# Fitting a nanobody to the YjcQ protein

How can a binder cover aromatic rings while satisfying the acidic side chains and polar backbone beside them? This site on the YjcQ protein from Bacilli presents all three, spread over strands and loops.

Target sequence: MDKKKLRYAILKEVDKGNLLLDEKDFEVDQKNFDAQVKFLVEEGYLKGLFKGDGRLWFNEHTVRLTEAGEDYLSENSTFNKTYTGLKEIRDWLKL

Starting nanobody: QVQLQESGGGLVQAGGSLRLSCAASGNTSLFTQPGWYRQAPGKEREFVAAIITPSSTEYADSVKGRFTISRDNAKNTVYLQMNSLKPEDTAVYYCASFRSSYWGQGTQVTVSS

Computed backbone of the complex, before any changes:
């Protein structure tokens, strides 16, 4: 599982307005998903998530990208050319 | 579908208390991580409080120490106890869960000085 691809996909889905996300949406295990979400929040790319029972939880009413999160998407334009959304996510993460 | 009905709002003097209720009906298994939000005239809706897990709650900084969220699972009802109310708490209060695409009609809270 490519960590940078998973980070990009999470941010891109939030940017598209898909705010109800968990590991099942990305077809990855919870440990890897939670690690990337924690990274994105700690580095200041995402905000509006809530901590509980040792993980971060998405809330469709508060989750949003920061300005830095939007810049991250712009700076990783190579992924933008191949990313087609969640339907193909398993195959895309393995490329 | 789940239906949400807020109640318990009203007019109260600063320093007073109110208890809001949010009753869930229909497919209540979808009413997870319930929370309260509020919207004052001319402002964006803001987060107030939520139950994140059975053992974890979160509050907006502006209400921490004054408001308490609680839940009665047998009644499918979530409460917001609001103490030490201030004029800036004046708003329409809404309940929703983290994974809900629907807002109720809300309940008006007005705090006079």
């Amino acid at each position: 599982m490519d960590k940078k691809k998973l980070r990009y996909a999470i941010l891109k889905e939030v940017d598209k307005g898909n705010l109800l996300l968990d590991e099942k949406d990305f077809e990855v295990d919870q440990k890897n998903f939670d690690a990337q979400v924690k990274f994105l929040v700690e580095e200041g790319y995402l905000k509006g998530l809530f901590k509980g029972d040792g993980r971060l939880w998405f809330n469709e009413h508060t989750v949003r990208l920061t300005e830095a999160g939007e810049d991250y998407l712009s700076e990783n334009s190579t992924f933008n050319k191949t990313y087609t959304g969640l339907k193909e996510i398993r195959d895309w993460l393995k490329l | 579908q789940v239906q949400l009905q807020e109640s318990g709002g009203g007019l109260v003097q600063a320093g007073g208390s109110l208890r809001l209720s949010c009753a869930a009906s229909g497919n209540t298994s979808l009413f997870t991580q319930p929370g309260w939000y509020r919207q004052a005239p001319g402002k964006e809706r803001e987060f107030v409080a939520a139950i994140i897990t059975p053992s974890s709650t979160e509050y907006a900084d502006s209400v921490k120490g004054r408001f308490t969220i609680s839940r009665d699972n047998a009644k499918n009802t979530v409460y917001l106890q609001m103490n030490s109310l201030k004029p800036e708490d004046t708003a329409v209060y809404y309940c929703a869960s983290f994974r809900s695409s629907y807002w109720g009609q809300g309940t008006q809270v007005t705090v006079s000085s």

Every structure and binding effect here comes from a computational model's assessment of the interface, not from measurement. Numbering is sequential along each chain, without an antibody scheme, and residues are the binder's unless assigned to the target.

## E58M, S100K and S101I

Suppose these three mutations are present. Does the nanobody become a poorer binder?

Yes, a far poorer one is predicted. Originally, framework Glu58 rests against target Phe50, while the CDR3 backbone at Ser100 and Ser101 hydrogen-bonds to target His61 and Glu60, respectively. The mutant cannot be placed reliably, so the cause is unresolved.

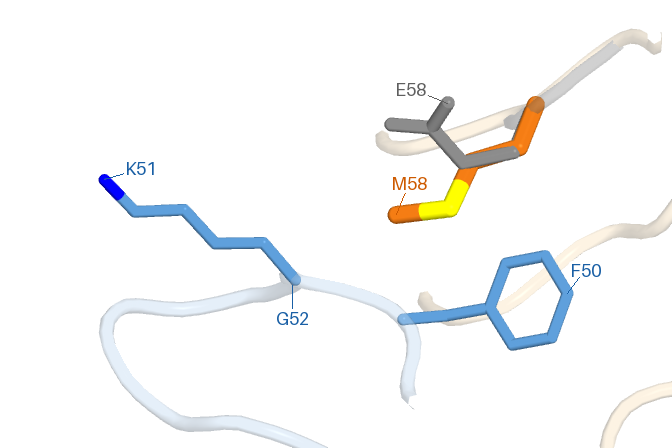
E58M is overlaid on the earlier pose near target Phe50, Lys51 and Gly52, with the old side chain gray, the new orange and the target blue. Each close-up shows one of several predicted models, with close polar atoms joined by dashes; a bond that most other predictions lack is treated as absent in the text.

## T53I, S97N and S100G

What is the net effect of these mutations?

A large predicted loss in binding, with no dependable pose. Thr53 in CDR2 touches target Gly52, Asp53 and Trp57 and hydrogen-bonds to that aspartate. Isoleucine lacks its hydroxyl, but the changes at Ser97 and Ser100, whose backbones bond to target His61, may also matter.

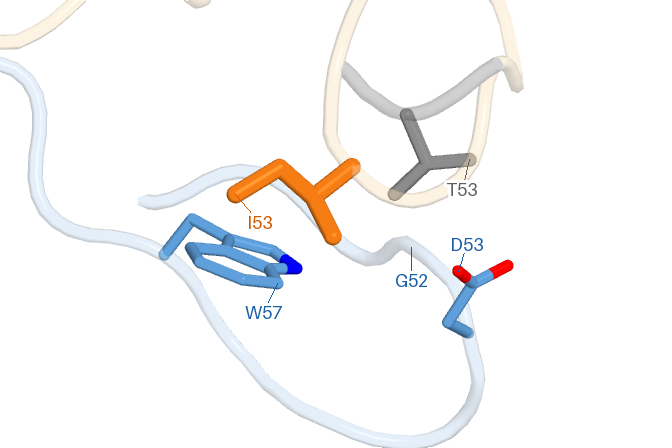
T53I is overlaid on the earlier pose near target Gly52, Asp53 and Trp57.

## T32Y

What does T32Y do to the strength of the complex?

It is predicted to weaken it. Thr32 in CDR1 has no steady target contact, and the mutant's placement is uncertain. Perhaps the larger ring lacks room among its present neighbours.

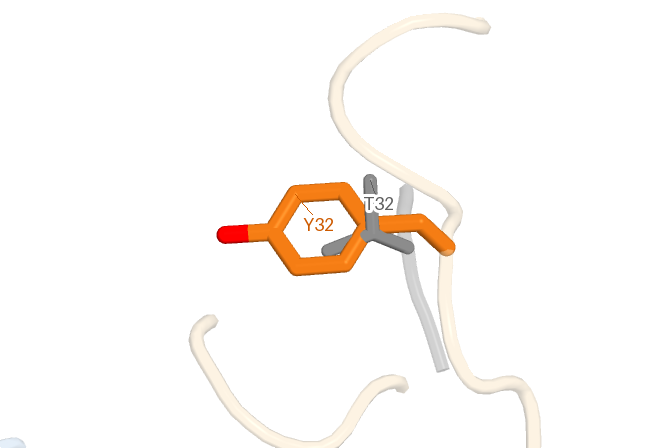
T32Y is shown with no target residue close enough to draw.

## S55T

What should S55T mean for target engagement?

Probably no change, according to the model. Either hydroxyl side chain at this CDR2 position hydrogen-bonds to target Asp53, although Gln33 loses contact with target Trp57. The starting design is retained.

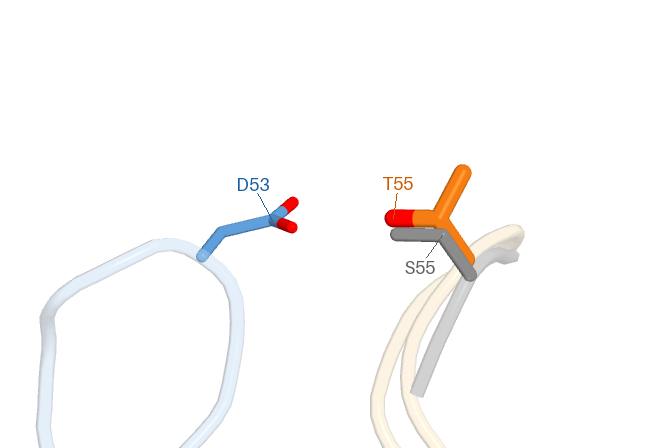
S55T appears beside target Asp53.

## S101H

Does S101H make the association less stable?

Yes, much less stable in the prediction, which yields no trustworthy pose. Ser101 bonds to target Glu60 through its backbone, which histidine also has, so the ring may be disturbing the loop's fit.

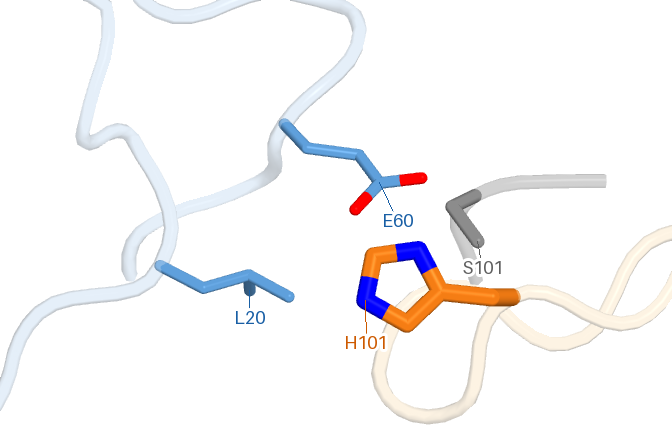
S101H appears with target Leu20 and Glu60.

## S55R, S56F and S100G

Would these mutations make a poorer binder?

Yes, predicted binding falls steeply. The three serines hydrogen-bond to the target at Asp53, the Lys51 backbone and His61, respectively. Bulk in CDR2 or flexibility in CDR3 could upset these bonds, but there is no reliable structure to check.

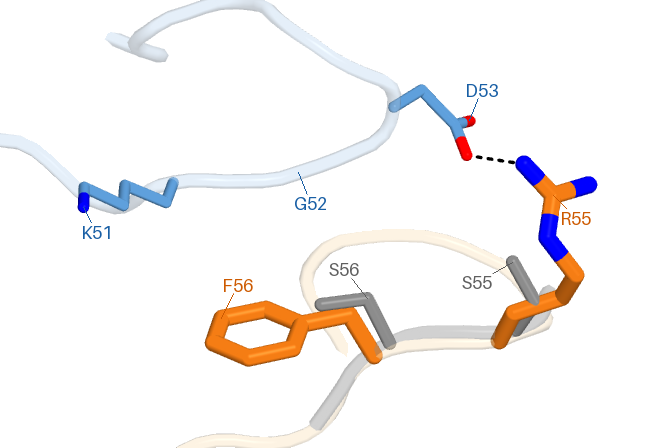
S56F and S55R appear with target Lys51, Gly52 and Asp53.

## T53R, F98R and R99F

How do these mutations affect binding overall?

They give a large computed loss. In CDR3, Phe98 lies against target Phe50 and Asn59, and Arg99 against target Leu20. Swapping ring and charge while enlarging Thr53 leaves no convincing pose and no identifiable culprit.

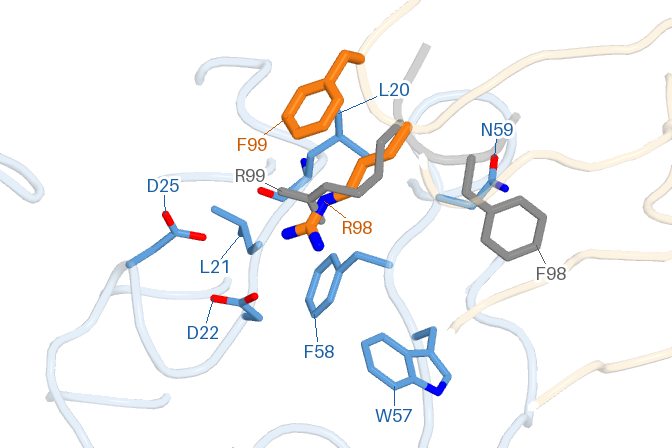
F98R and R99F appear with target residues including Leu20, Trp57, Phe58 and Asn59.

## T32Y, S55T and F98G

What does this combination do to the strength of the complex?

It greatly strengthens it in the model, and the mutant becomes the best design so far. Tyr32 now touches target Leu20 and hydrogen-bonds to the backbone of target Phe58. Gly98 gives up the ring's packing but keeps the backbone pairing with target Glu60, and Thr55 still bonds to target Asp53.

Elsewhere, Gln33 trades contact with target Trp57 for hydrogen bonds to the target's Phe58 backbone and Asn59, and Phe47 reaches target Thr62. Ala96 loses its packing against target His61, and Ser101 its bond to target Glu60.

Since T32Y alone is unfavorable and S55T neutral, removing the Phe98 ring plausibly lets CDR1 settle against the target. F98G is not tested alone, so this remains an inference.

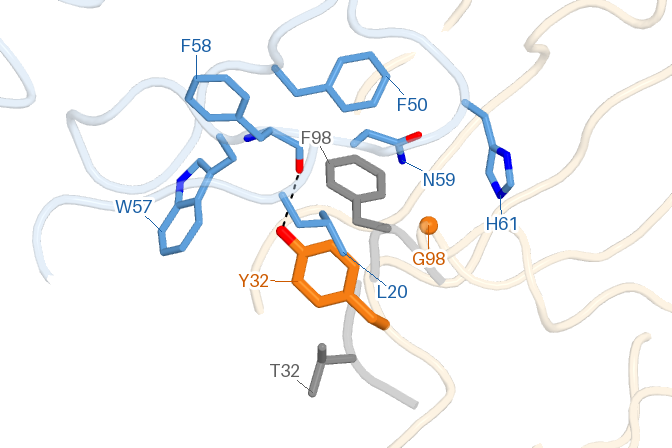
F98G and T32Y appear with target residues including Leu20, Phe50, Phe58 and Asn59.

## L30S

What consequence should L30S have for engagement?

Stronger engagement is predicted, so L30S joins the best design so far. Neither residue at this CDR1 position steadily touches the target, and Tyr32 loses its contact with target Leu20. The contacts do not explain the gain.

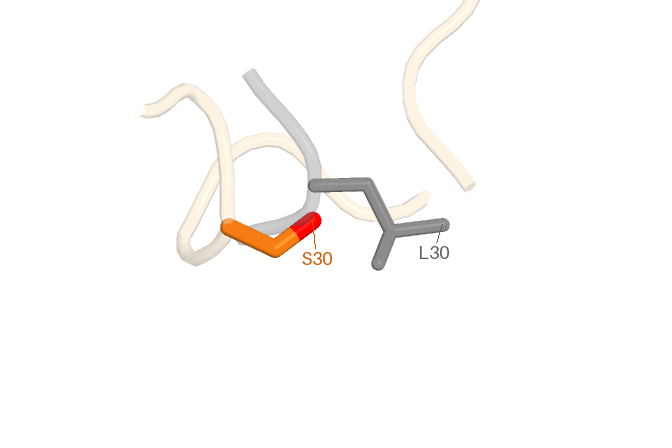
L30S is shown with no target residue near enough to draw.

## Y32F, G98I and S101W

Do these mutations destabilize the association?

Yes, severely, as modelled. Phe32 cannot make tyrosine's bond to target Phe58. Ile98 touches target Leu20 and Asn59 but loses the backbone pairing with target Glu60, and Ser100 releases target His61. Trp101 finds no lasting contact in return.

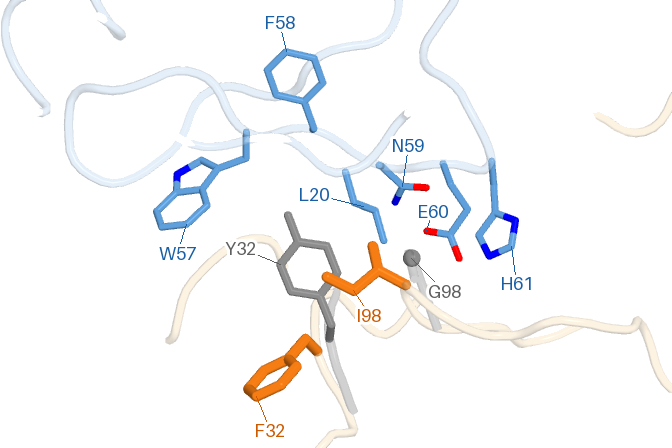
G98I and Y32F appear with target Leu20 and Trp57 through His61.

## Y32F

Suppose only Y32F is present. Is the binder poorer?

Yes, it is predicted to be. The ring rests against target Leu20, but the hydrogen bond to the target's Phe58 backbone disappears. Only a hydroxyl has been removed, suggesting that this bond is worth more than the nonpolar contact.

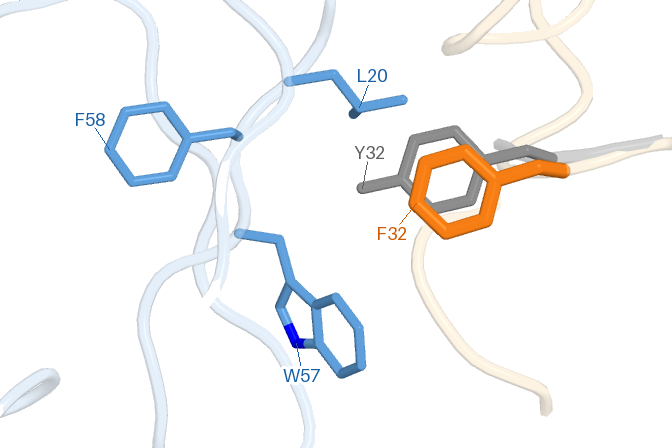
Y32F appears with target Leu20, Trp57 and Phe58.

## T28I, S29D and T55S

What is the net effect of making these mutations in the best design so far?

Essentially none is predicted, and they are not kept. CDR1 positions 28 and 29 make no steady target contact before or after. Ser55 hydrogen-bonds to target Asp53, which Thr55 by now only grazes, without evident overall benefit.

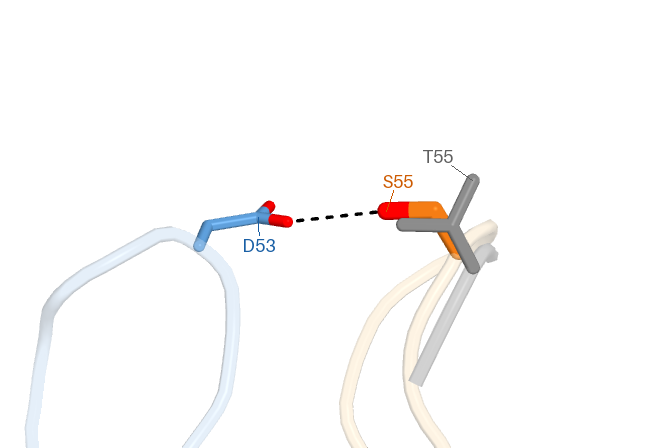
T55S appears beside target Asp53.

## G98I

What does G98I alone do to the complex?

It sharply weakens predicted binding. Isoleucine gains contact with target Leu20 and Asn59 but forfeits the backbone bond to target Glu60. Tyr32 and Glu58 also lose their bonds to the target backbone at Phe58 and Lys51. A branched side chain seems to obstruct the close fit.

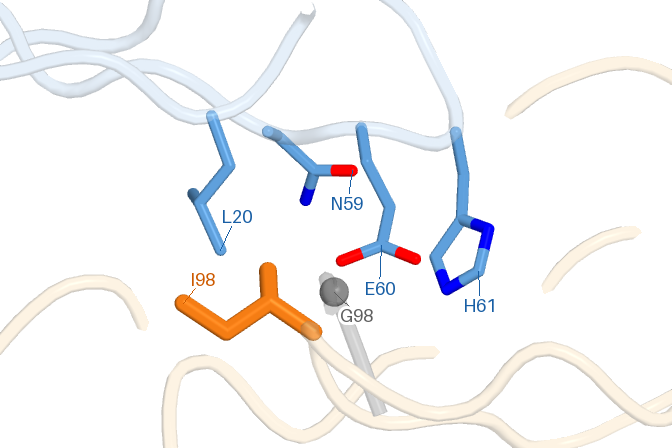
G98I appears with target Leu20, Asn59, Glu60 and His61.

## T53R, S97A and R99E

How should engagement respond to these mutations?

Far weaker engagement is expected, and no credible pose emerges. Arginine may be too large for Thr53's place against target Gly52, Asp53 and Trp57. However, Ser97's backbone bond to target His61 and Arg99's contact with target Leu20 are also at stake.

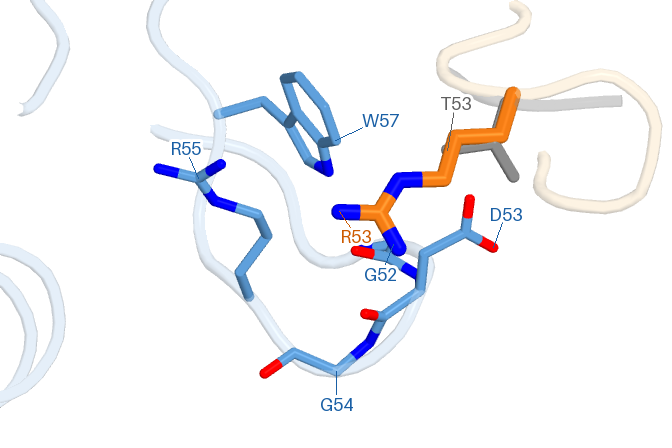
T53R is overlaid on the earlier pose near target Gly52 through Arg55 and Trp57.

## I52L, E58Q and S101N

Is the association less stable with these mutations?

Yes, far less by computation. Ile52 in CDR2 spans target Phe50 and Trp57, whereas leucine reaches only the former. Gln58 stays against target Phe50, but both it and Ser56 lose their bonds to the target's Lys51 backbone. Ser56 replaces Thr53 against target Gly52, and Asn101 makes no steady contact. A shifted CDR2 could explain the loss.

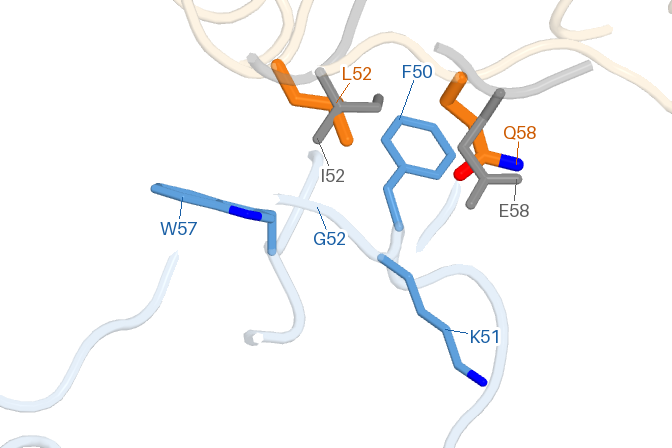
I52L and E58Q appear with target Phe50, Lys51, Gly52 and Trp57.

## T55S, S56D and S100P

Would this mutant bind more poorly?

Yes, much more poorly in the model. Asp56 shifts its hydrogen bond from the target's Lys51 backbone to that of Asp53, bringing two negative charges close. Pro100, lacking an amide hydrogen, loses the bond to target His61, and Gly98 unpairs from target Glu60. Ser55's bond to target Asp53 and Tyr32's renewed contact with target Leu20 evidently fail to compensate.

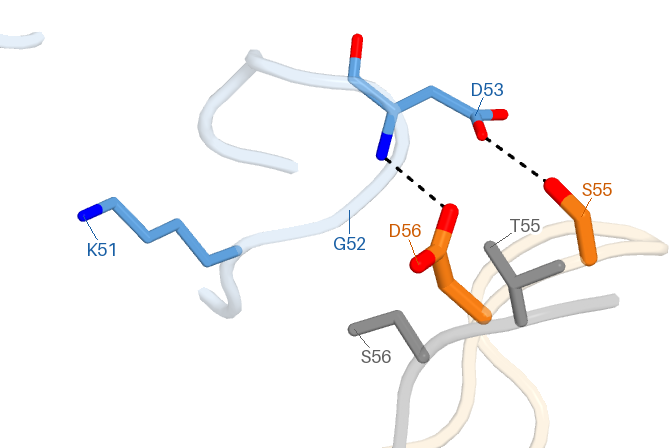
S56D and T55S appear with target Lys51, Gly52 and Asp53.

## G98D

What is the net effect of G98D?

A large predicted loss in binding. Aspartate touches target Asn59 and bonds to the backbone of target Glu60, but sits near that residue's negative charge and loses the backbone-to-backbone pairing. Tyr32, Tyr37 and Ser100 also lose hydrogen bonds. Both bulk and repulsion probably contribute.

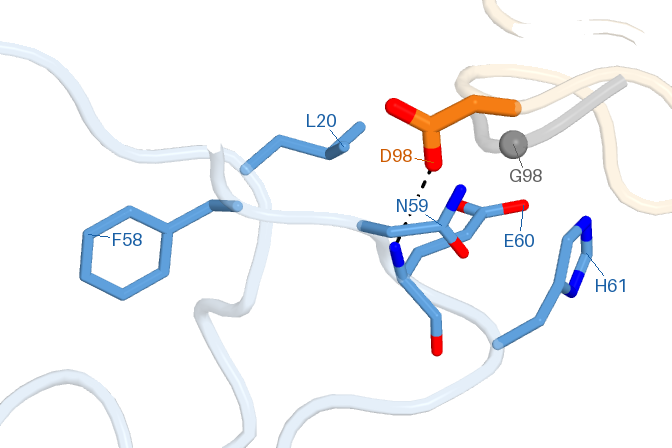
G98D appears with target Leu20 and Phe58 through His61.

## I52Q, A96Q and R99I

What do these mutations do to the strength of the complex?

They are predicted to weaken it greatly. A polar amide replaces Ile52 against target Phe50 and Trp57, Ala96 grows beside target His61, and Arg99 shortens beside target Leu20. Without a reliable pose, no one change can be blamed.

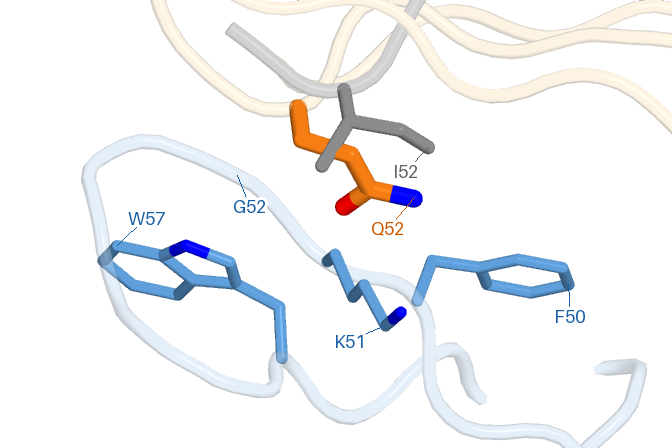
I52Q appears with target Phe50, Lys51, Gly52 and Trp57.

## What does this target want from a binder?

The best design overall carries L30S, T32Y, S55T and F98G. It is predicted to bind far better than the start, through a confidently modelled interface.

Final sequence: QVQLQESGGGLVQAGGSLRLSCAASGNTSSFYQPGWYRQAPGKEREFVAAIITPTSTEYADSVKGRFTISRDNAKNTVYLQMNSLKPEDTAVYYCASGRSSYWGQGTQVTVSS

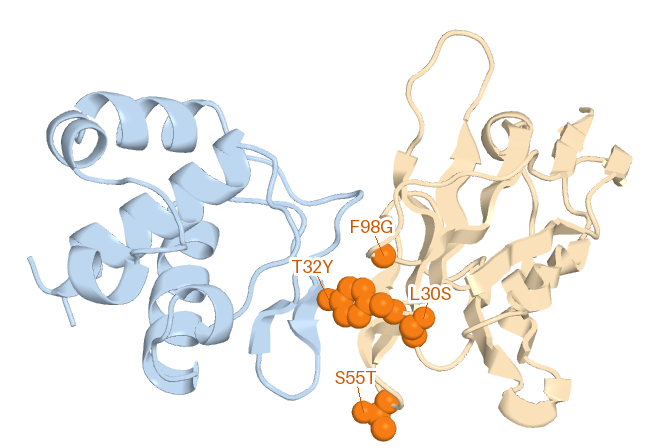
The final complex shows the target in pale blue and the binder in pale orange, with mutated side chains as orange spheres.

The predictions favor close hydrogen bonding along the target's loop from Phe58 to His61. Glycine suits position 98, and alongside it tyrosine outperforms phenylalanine at 32. Gln33, Tyr37 and the backbones of Ser97 and Ser100 complete this network.

The favored design covers target Phe50 with Phe47, Ile52 and Glu58, target Trp57 with Ile52 and Thr53, target His61 with Tyr37 and Trp103, and target Leu20 with Arg99. Small hydroxyl side chains at 53 and 56 bond to target Asp53 and Lys51. Serine and threonine appear interchangeable at 55, and serine is preferred to leucine at 30.

The predictions disfavor isoleucine or aspartate at 98 and, in the starting design, histidine at 101. Less certainly, because the evidence comes from combined mutations, they argue against replacing Ile52 or Thr53, an acid at 56, and proline at 100.